# Mutating an antibody Fv against a carrier domain-containing protein

Our target is a carrier domain-containing protein from Actinomycetes: MDRTIHAQVLDIVREALRLDDFDPAWDFFDLGADSLTVVRIVELVRDRCGADVWITDAFDAPDVDAFAELAATRGPAADGNSAPAPVDAP

Our starting Fv, with each chain numbered sequentially: VH: QVQLQESGPGLVAPSQSLSITCTVSGFSLTSHRVNWVRQPPGKGLEWLGMISAGGRASYNSALKSRLSISKDNSKSQVFLKMNSLHTDDTARYYCARDQSMSLAYWGQGTTLTVSS VL: DIVLTQSPASLSASVGETVTITCRASGNLDFMVAWYQQKQGKSPQLLVYSASNLADGVPSRFSGSGSGTQYSLKINSLQPEDFGSYYCQHAEGYIATFGGGTKLEIK

This is the structural model for those sequences.
């Protein structure tokens, strides 16, 4: 099944927050996320989607949809040698 | 430019209620969270609560039963209400905008004195 | 709930000295730590976010570091304008917690 990075991010958020469904127009913290869950979501988005996003991107996004759109613009279009080792979220 | 400005009653009697308004400019309340922090004279900072971009509030658990935070996005105003005031609530009250898991922008604060 | 213990509570130092202020937590903060400076009679000002990132306009003599349960703010070569109070802060979701503060005085 063919899925966009945006759709993959929404699935990651739903899974990490253990939600049956959610409104992506809500902020992560409106949805009940704590800081450690947001860290986990960002790690999963980086690992599963290859998106170059950071913890501060998730906190600064006005809602989950905005974060998912950001991730879609930062997908695995990086140079072949630019995939860094896992880096600090800061 | 991002600005926050608090306004409140200045002096309130014990057992009464407090209402403080934070008026913001340079950003939209639909895009950013706003926090409330107070500081009793000569003491440290105490976080009171916040309101999310979506309008949901969270509170300091020790004060939760007395606090209410709301906002009016169209007026660019955030409201702090606190019931059952006592003299220990005397403090400078700040609103601050959240950014990158920190409070990068602060108002100048407004002083509340609770005295009979 | 995370408890923050800031040390020392007060500190006297001379211009030109280097000082370190410590923030210790009852649980892992995972770099979600900020540091603030407050001059007497003024609003707090952000110095460091995400444990080690300097906020805009903050001089490079300030630095943040740490991991896990212990974080520090270091001020190299103190200047007269650096005297005041310093606070660490942890944000966890919708909850924020401040340390008790450190008052830095001129010796």
């Amino acid at each position: 099944m063919d899925r966009t990075i945006h759709a993959q991010v929404l699935d990651i958020v739903r899974e990490a927050l253990r939600l049956d469904d959610f409104d992506p127009a809500w902020d992560f913290f409106d949805l009940g996320a704590d800081s450690l869950t947001v860290v986990r979501i960002v790690e999963l988005v980086r690992d599963r989607c290859g998106a170059d996003v950071w913890i501060t991107d998730a906190f600064d996004a006005p809602d989950v949809d905005a974060f998912a759109e950001l991730a879609a613009t930062r997908g695995p279009a990086a140079d072949g040698n630019s995939a860094p080792a896992p880096v600090d979220a800061p | 430019q991002v600005q926050l400005q608090e306004s409140g009653p200045g002096l309130v009697a014990p057992s009464q209620s407090l209402s403080i308004t934070c008026t913001v400019s340079g950003f939209s309340l639909t895009s950013h969270r706003v926090n409330w922090v107070r500081q009793p004279p000569g003491k440290g900072l105490e976080w009171l609560g916040m309101i999310s971009a979506g309008g949901r509030a969270s509170y300091n658990s020790a004060l939760k039963s007395r606090l209410s935070i709301s906002k009016d996005n169209s007026k660019s105003q955030v409201f702090l209400k606190m019931n059952s005031l006592h003299t220990d609530d005397t403090a400078r009250y700040y609103c601050a905008r959240d950014q990158s898991m920190s409070l990068a922008y602060w108002g100048q604060g407004t002083t509340l004195t609770v005295s009979s | 709930d995370i408890v923050l213990t800031q040390s020392p509570a007060s500190l006297s130092a001379s211009v030109g000295e280097t000082v370190t202020i410590t923030c210790r937590a009852s649980g892992n903060l995972d770099f979600m730590v900020a540091w603030y400076q407050q001059k007497q009679g003024k609003s707090p000002q952000l110095l460091v976010y995400s444990a080690s990132n300097l906020a805009d306009g903050v001089p490079s003599r300030f630095s943040g570091s740490g991991s896990g349960t212990q974080y520090s703010l270091k001020i190299n070569s103190l200047q007269p304008e650096d005297f005041g109070s310093y606070y660490c802060q942890h944000a966890e979701g919708y909850i924020a917690t401040f340390g008790g503060g450190t008052k830095l005085e001129i010796k």

None of these binders has been made or tested, so every structure and outcome is a prediction.

## Round 1: heavy S100Y/light E92Y

In the heavy S100Y/light E92Y variant, predicted recognition of the target is poorer. Heavy S100, in CDR-H3, rests against target T56 and hydrogen-bonds to target D60. Light E92, in CDR-L3, meets target S35, close to the like-charged target D34. With both tyrosines, the model finds no reliable binding mode. Crowding is plausible, but we cannot say where. The starting design remains our best so far, the incumbent.

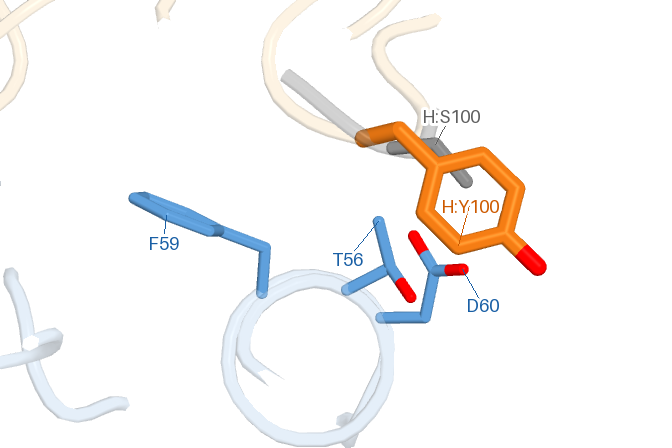
Heavy S100Y overlaid on the earlier pose near target T56, F59 and D60, with the old side chain gray, the new one orange and the target blue. Dashes in these pictures mark polar contacts in a single prediction; some don't hold up in repeat predictions, and the text doesn't count them.

## Round 2: heavy G54Y

Between the incumbent and heavy G54Y, the better predicted binder is the incumbent. This CDR-H2 glycine only grazes target D30, and with tyrosine the docking becomes uncertain. Perhaps the loop needs glycine's flexibility, or lacks room for a ring.

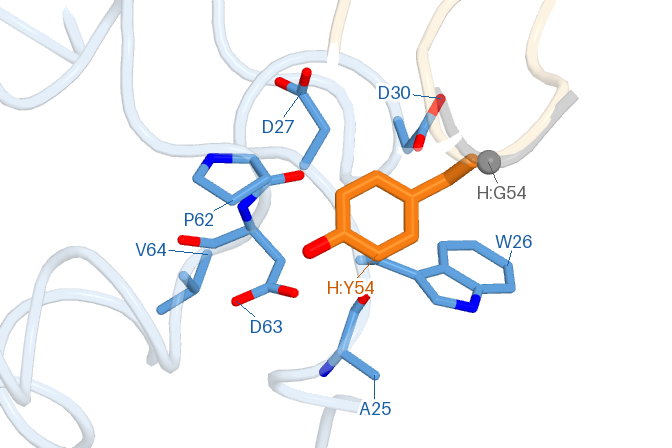
Heavy G54Y superimposed on the earlier pose, near target W26, D27, D30 and P62.

## Round 3: heavy A53I/light M32A

Following heavy A53I/light M32A, the modelled complex is less stable. Heavy A53 brushes target P62, while light M32, in CDR-L1, lies against target S35 and F59. We add bulk at one site and remove it at the other, and no dependable pose emerges. Either mutation could be responsible, and neither is kept.

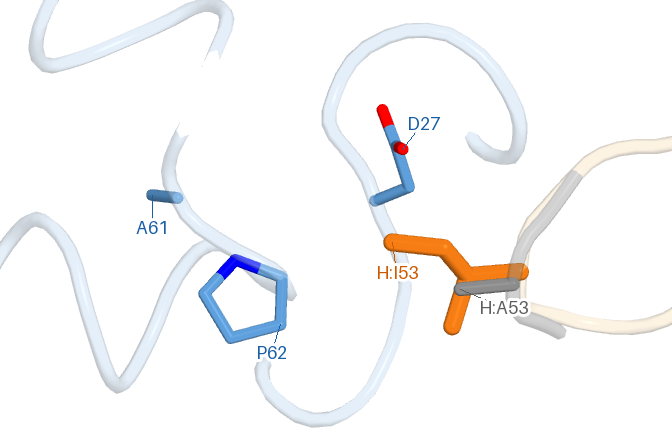
Heavy A53I overlaid on the earlier pose beside target D27, A61 and P62.

## Round 4: heavy Q99R

With heavy Q99R, we predict poorer recognition. Heavy Q99, in CDR-H3, sits at the fringe of target D60, so you might expect a salt bridge from arginine. Yet the variant cannot be placed with confidence. A nearby opposite charge is apparently not enough, and we keep glutamine.

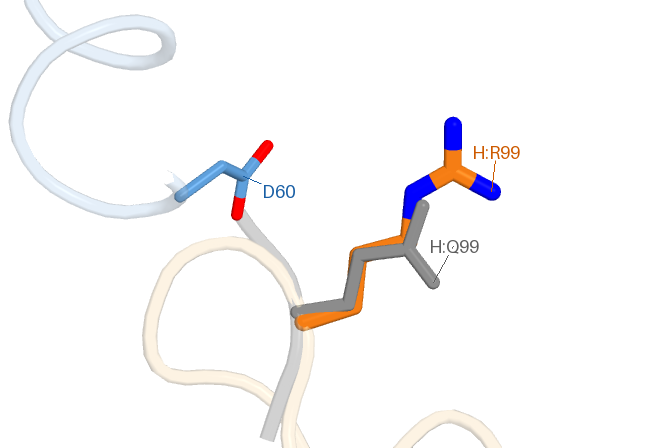
Heavy Q99R with target D60.

## Round 5: heavy S31I

Set heavy S31I against the incumbent, and neither is the better predicted binder. In CDR-H1, isoleucine turns a glancing contact with target P62 into real packing. But the pose shifts, and light Y94 loses its hydrogen bond to the target D30 backbone. Gain and loss may cancel, and the incumbent stays.

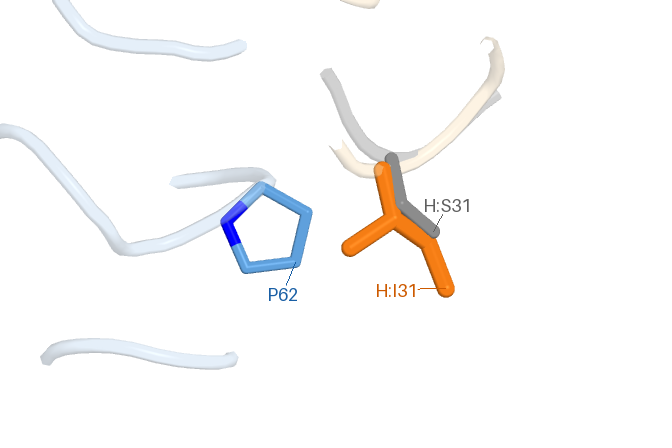
Heavy S31I next to target P62.

## Round 6: light G93V

After light G93V, the complex is computed to be less stable. The backbone of this CDR-L3 glycine hydrogen-bonds to target S35, and valine leaves us without a trustworthy pose. A branched side chain may not fit where the backbone comes so close. Glycine stays.

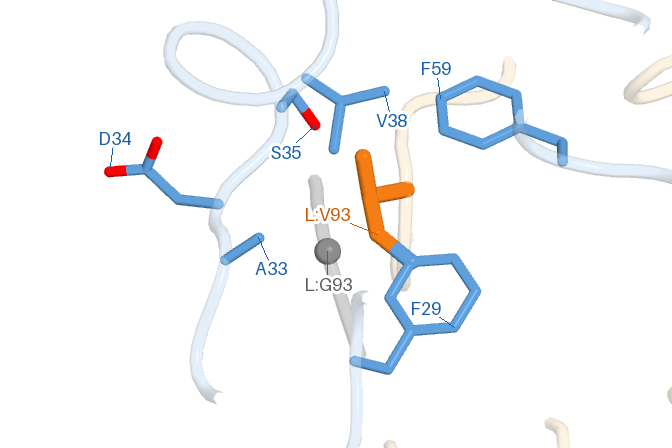
Light G93V among target F29, D34, S35 and F59.

## Round 7: heavy S100A

In the heavy S100A variant, modelled recognition is poorer. Alanine removes the hydroxyl that bonds to target D60, and although the backbone could still bond, the docking is no longer secure. I infer that a well-placed side-chain donor matters here. We keep serine.

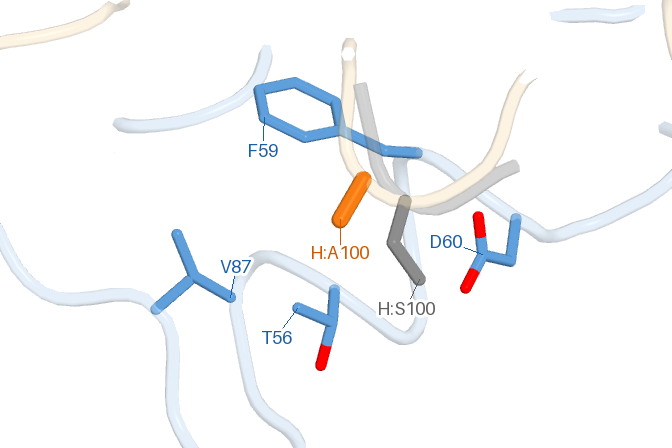
Heavy S100A near target T56, F59 and D60.

## Round 8: light Y94H

Of the incumbent and light Y94H, the better predicted binder is the variant, by far. Tyrosine, in CDR-L3, lies against target F29 and D30, bonding to the latter's side chain and backbone. Histidine keeps the packing and now hydrogen-bonds to both target D27 and D30.

The pose shifts, drawing heavy S100 away from target T56 and light M32 away from target S35. Even so, a compact polar ring seems to suit this acidic patch. This is our new incumbent.

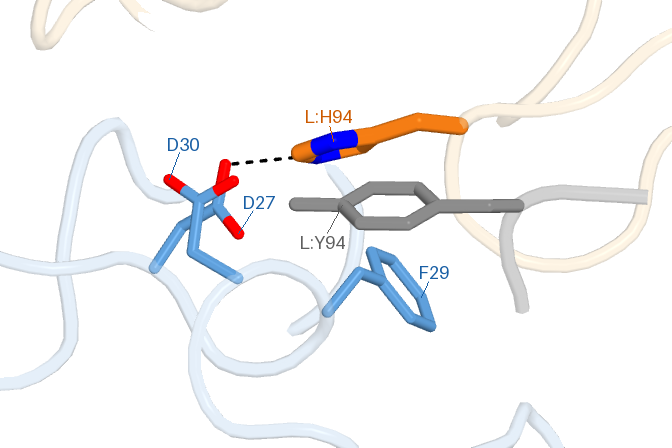
Light Y94H with target D27, F29 and D30.

## Round 9: heavy A53L

Following heavy A53L, the predicted complex is much less stable. In the incumbent, this CDR-H2 alanine is now snug against target P62, and leucine yields no credible pose. As with isoleucine in round 3, there is probably too little room. Alanine stays.

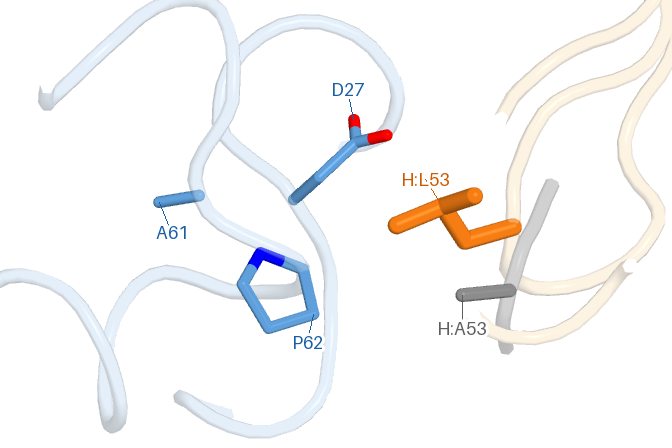
Heavy A53L beside target D27, A61 and P62.

## Round 10: heavy S31K/S52Q

For heavy S31K/S52Q, computed recognition is poorer. Lysine, like the serine before it, only skims target D60 and P62. In CDR-H2, heavy S52 is by now only loosely in touch with target D27 and D30, and glutamine adds a hydrogen bond to the latter. These contacts do not explain the loss, and we drop the pair.

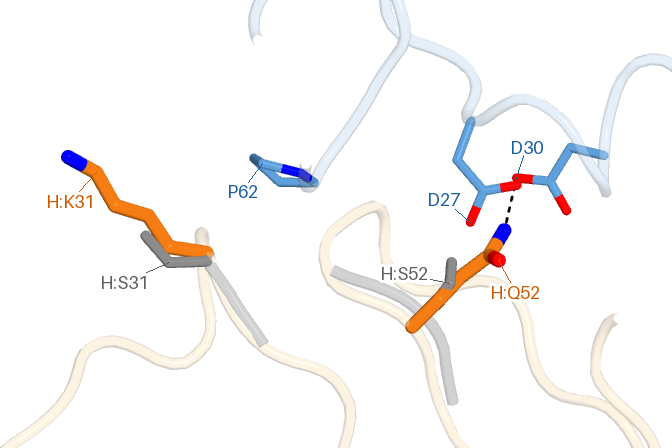
Heavy S31K/S52Q with target D27, D30 and P62.

## Round 11: light D30T

Between the incumbent and light D30T, the variant is expected to bind better. Both side chains, in CDR-L1, lean on target L36, so the contact partner is unchanged. The likely benefit is chemical: threonine offers the leucine a methyl group and removes a negative charge facing an acidic protein. We carry it forward.

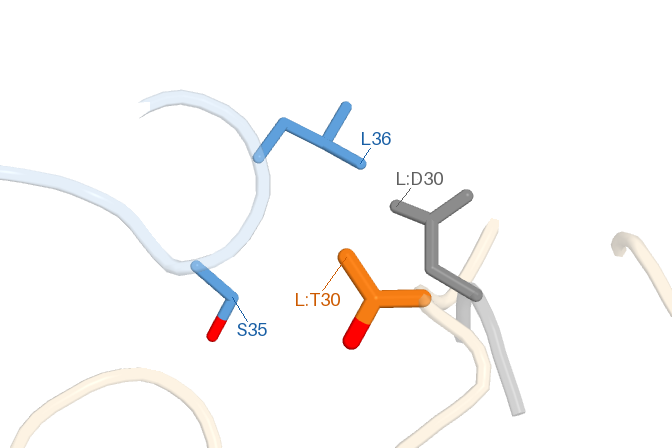
Light D30T beside target S35 and L36.

## Round 12: heavy S31A

After heavy S31A, the modelled complex is about equally stable. Alanine stays at the margin of target D60 and P62, as serine does, while light E92 picks up contact with target D34. Together with round 5, this suggests a tolerant edge position. The incumbent stands.

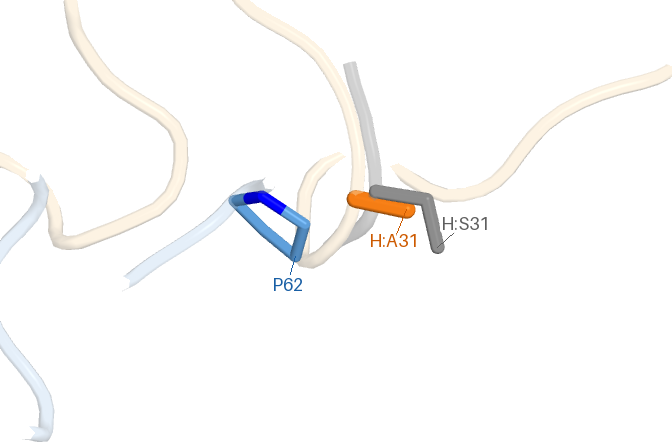
Heavy S31A near target P62.

## Round 13: heavy S100H/M101W

In the heavy S100H/M101W variant, predicted recognition is poorer. Histidine preserves serine's hydrogen bonding to target D60 and reaches target T56. Tryptophan meets target F29 and F59, just as methionine does, and light E92 gains packing against target S35. Nothing here explains the decline, though a rigid indole may fit less comfortably than flexible methionine. The pair is not kept.

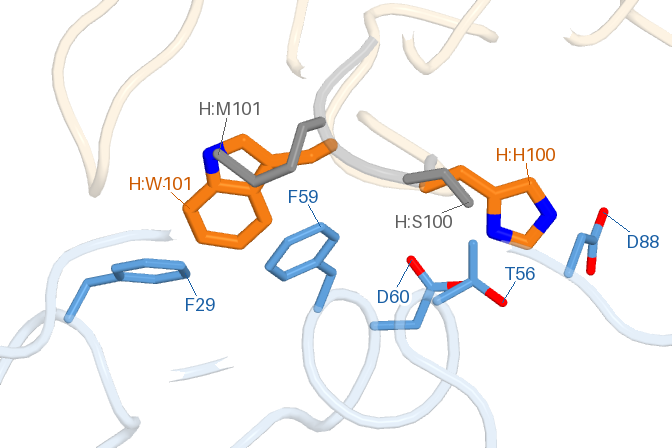
Heavy S100H/M101W with target F29, T56, F59, D60 and D88.

## Round 14: heavy S100H/light N53E

Of the incumbent and heavy S100H/light N53E, the better predicted binder is the variant. Histidine again holds target D60 and adds packing against target T56, this time also hydrogen-bonding to target D88. Light position 53, in CDR-L2, makes no consistent contact before or after.

That suggests histidine helps and tryptophan was the problem in round 13, but neither is tried alone, and the glutamate could act indirectly. Both of this round's mutations enter the incumbent.

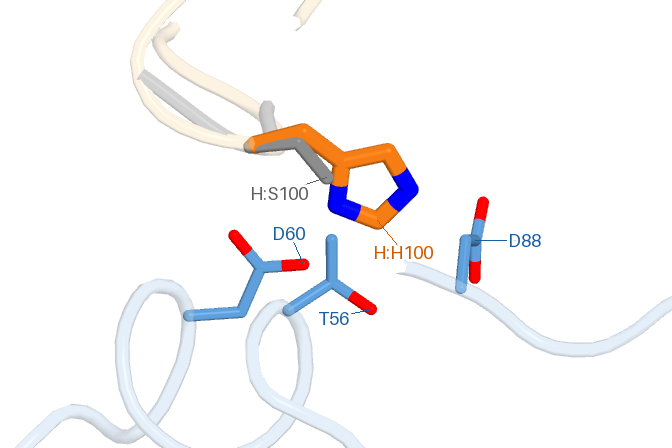
Heavy S100H with target T56, D60 and D88.

## Round 15: light Y49W/G93L

Following light Y49W/G93L, the computed complex is less stable. At framework position 49, tryptophan trades tyrosine's hydrogen bond to target D88 for packing against target T56. Leucine contacts target G32, A33 and D34, where glycine merely brushes target F29. Light H94 gains packing against target D30, and heavy D98 moves clear of the like-charged target D60.

The lost hydrogen bond may outweigh all this, or, as round 6 suggests, light position 93 may need glycine. We keep neither mutation.

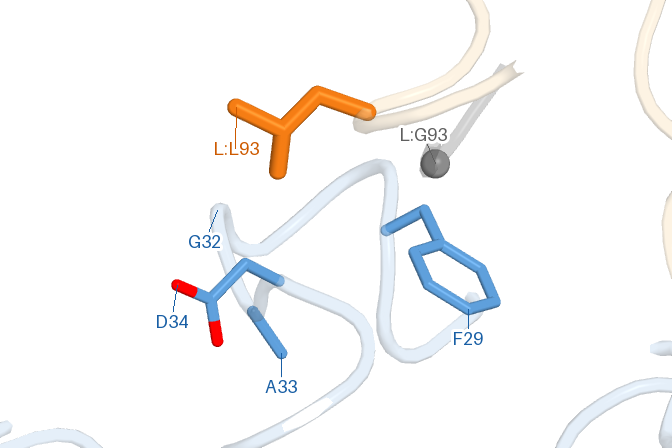
Light G93L with target F29, G32, A33 and D34.

## Round 16: heavy S52N/light M32L

With heavy S52N/light M32L, predicted recognition is better. Heavy S52 at this point bonds to target D30, and asparagine's amide extends the bonding to target D27. Leucine keeps methionine's contact with target F59 and recovers the one with target S35. Either could contribute, and both are kept.

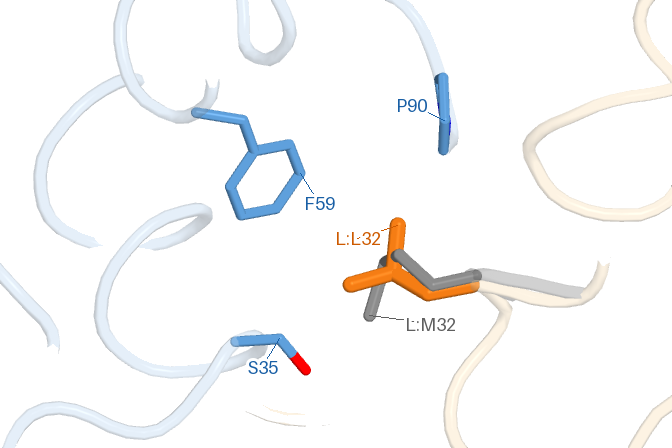
Light M32L with target S35, F59 and P90.

## The resulting design

Our best design carries heavy S52N/S100H and light D30T/M32L/N53E/Y94H. It has a confidently modelled interface and is predicted to bind far better than the starting Fv.

Here is its sequence: VH: QVQLQESGPGLVAPSQSLSITCTVSGFSLTSHRVNWVRQPPGKGLEWLGMINAGGRASYNSALKSRLSISKDNSKSQVFLKMNSLHTDDTARYYCARDQHMSLAYWGQGTTLTVSS VL: DIVLTQSPASLSASVGETVTITCRASGNLTFLVAWYQQKQGKSPQLLVYSASELADGVPSRFSGSGSGTQYSLKINSLQPEDFGSYYCQHAEGHIATFGGGTKLEIK

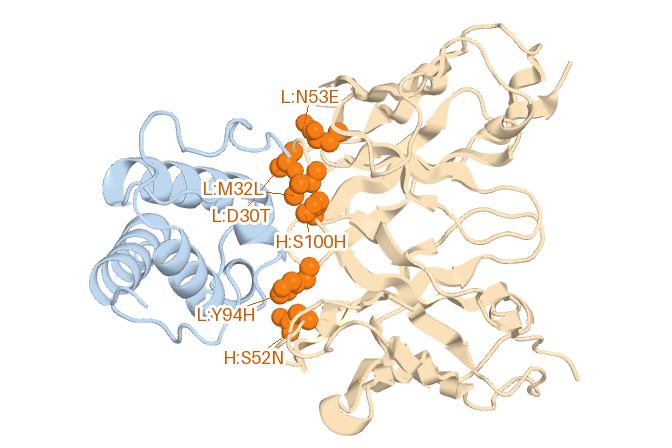
The whole final complex, with the target pale blue, the binder pale orange and the mutated side chains as orange spheres.

## What this target wants

The predictions favor compact hydrogen-bond donors facing the target's aspartates. Light H94, the clearest single gain, and heavy N52 serve the target D27 and D30 patch, while heavy H100 holds target D60. Heavy R56 adds a salt bridge to target D30 and lies against target W26, and heavy R33 bonds to the target F59 backbone.

Around target F59, they favor hydrophobic side chains: heavy M101, which also meets target F29, light L32, and light F31, which extends to target L36, V39, A89 and P90. Beside target S35 and L36, neutral threonine is preferred to aspartate at light position 30. In the final model, both it and light E92 hydrogen-bond to target S35.

They disfavor added bulk at heavy A53, heavy G54 and light G93, loss of the donor at heavy position 100, and probably tryptophan at heavy position 101. Nor do they reward positive charge for its own sake: on this acidic surface, a side chain seems to help when it fits and reaches a partner.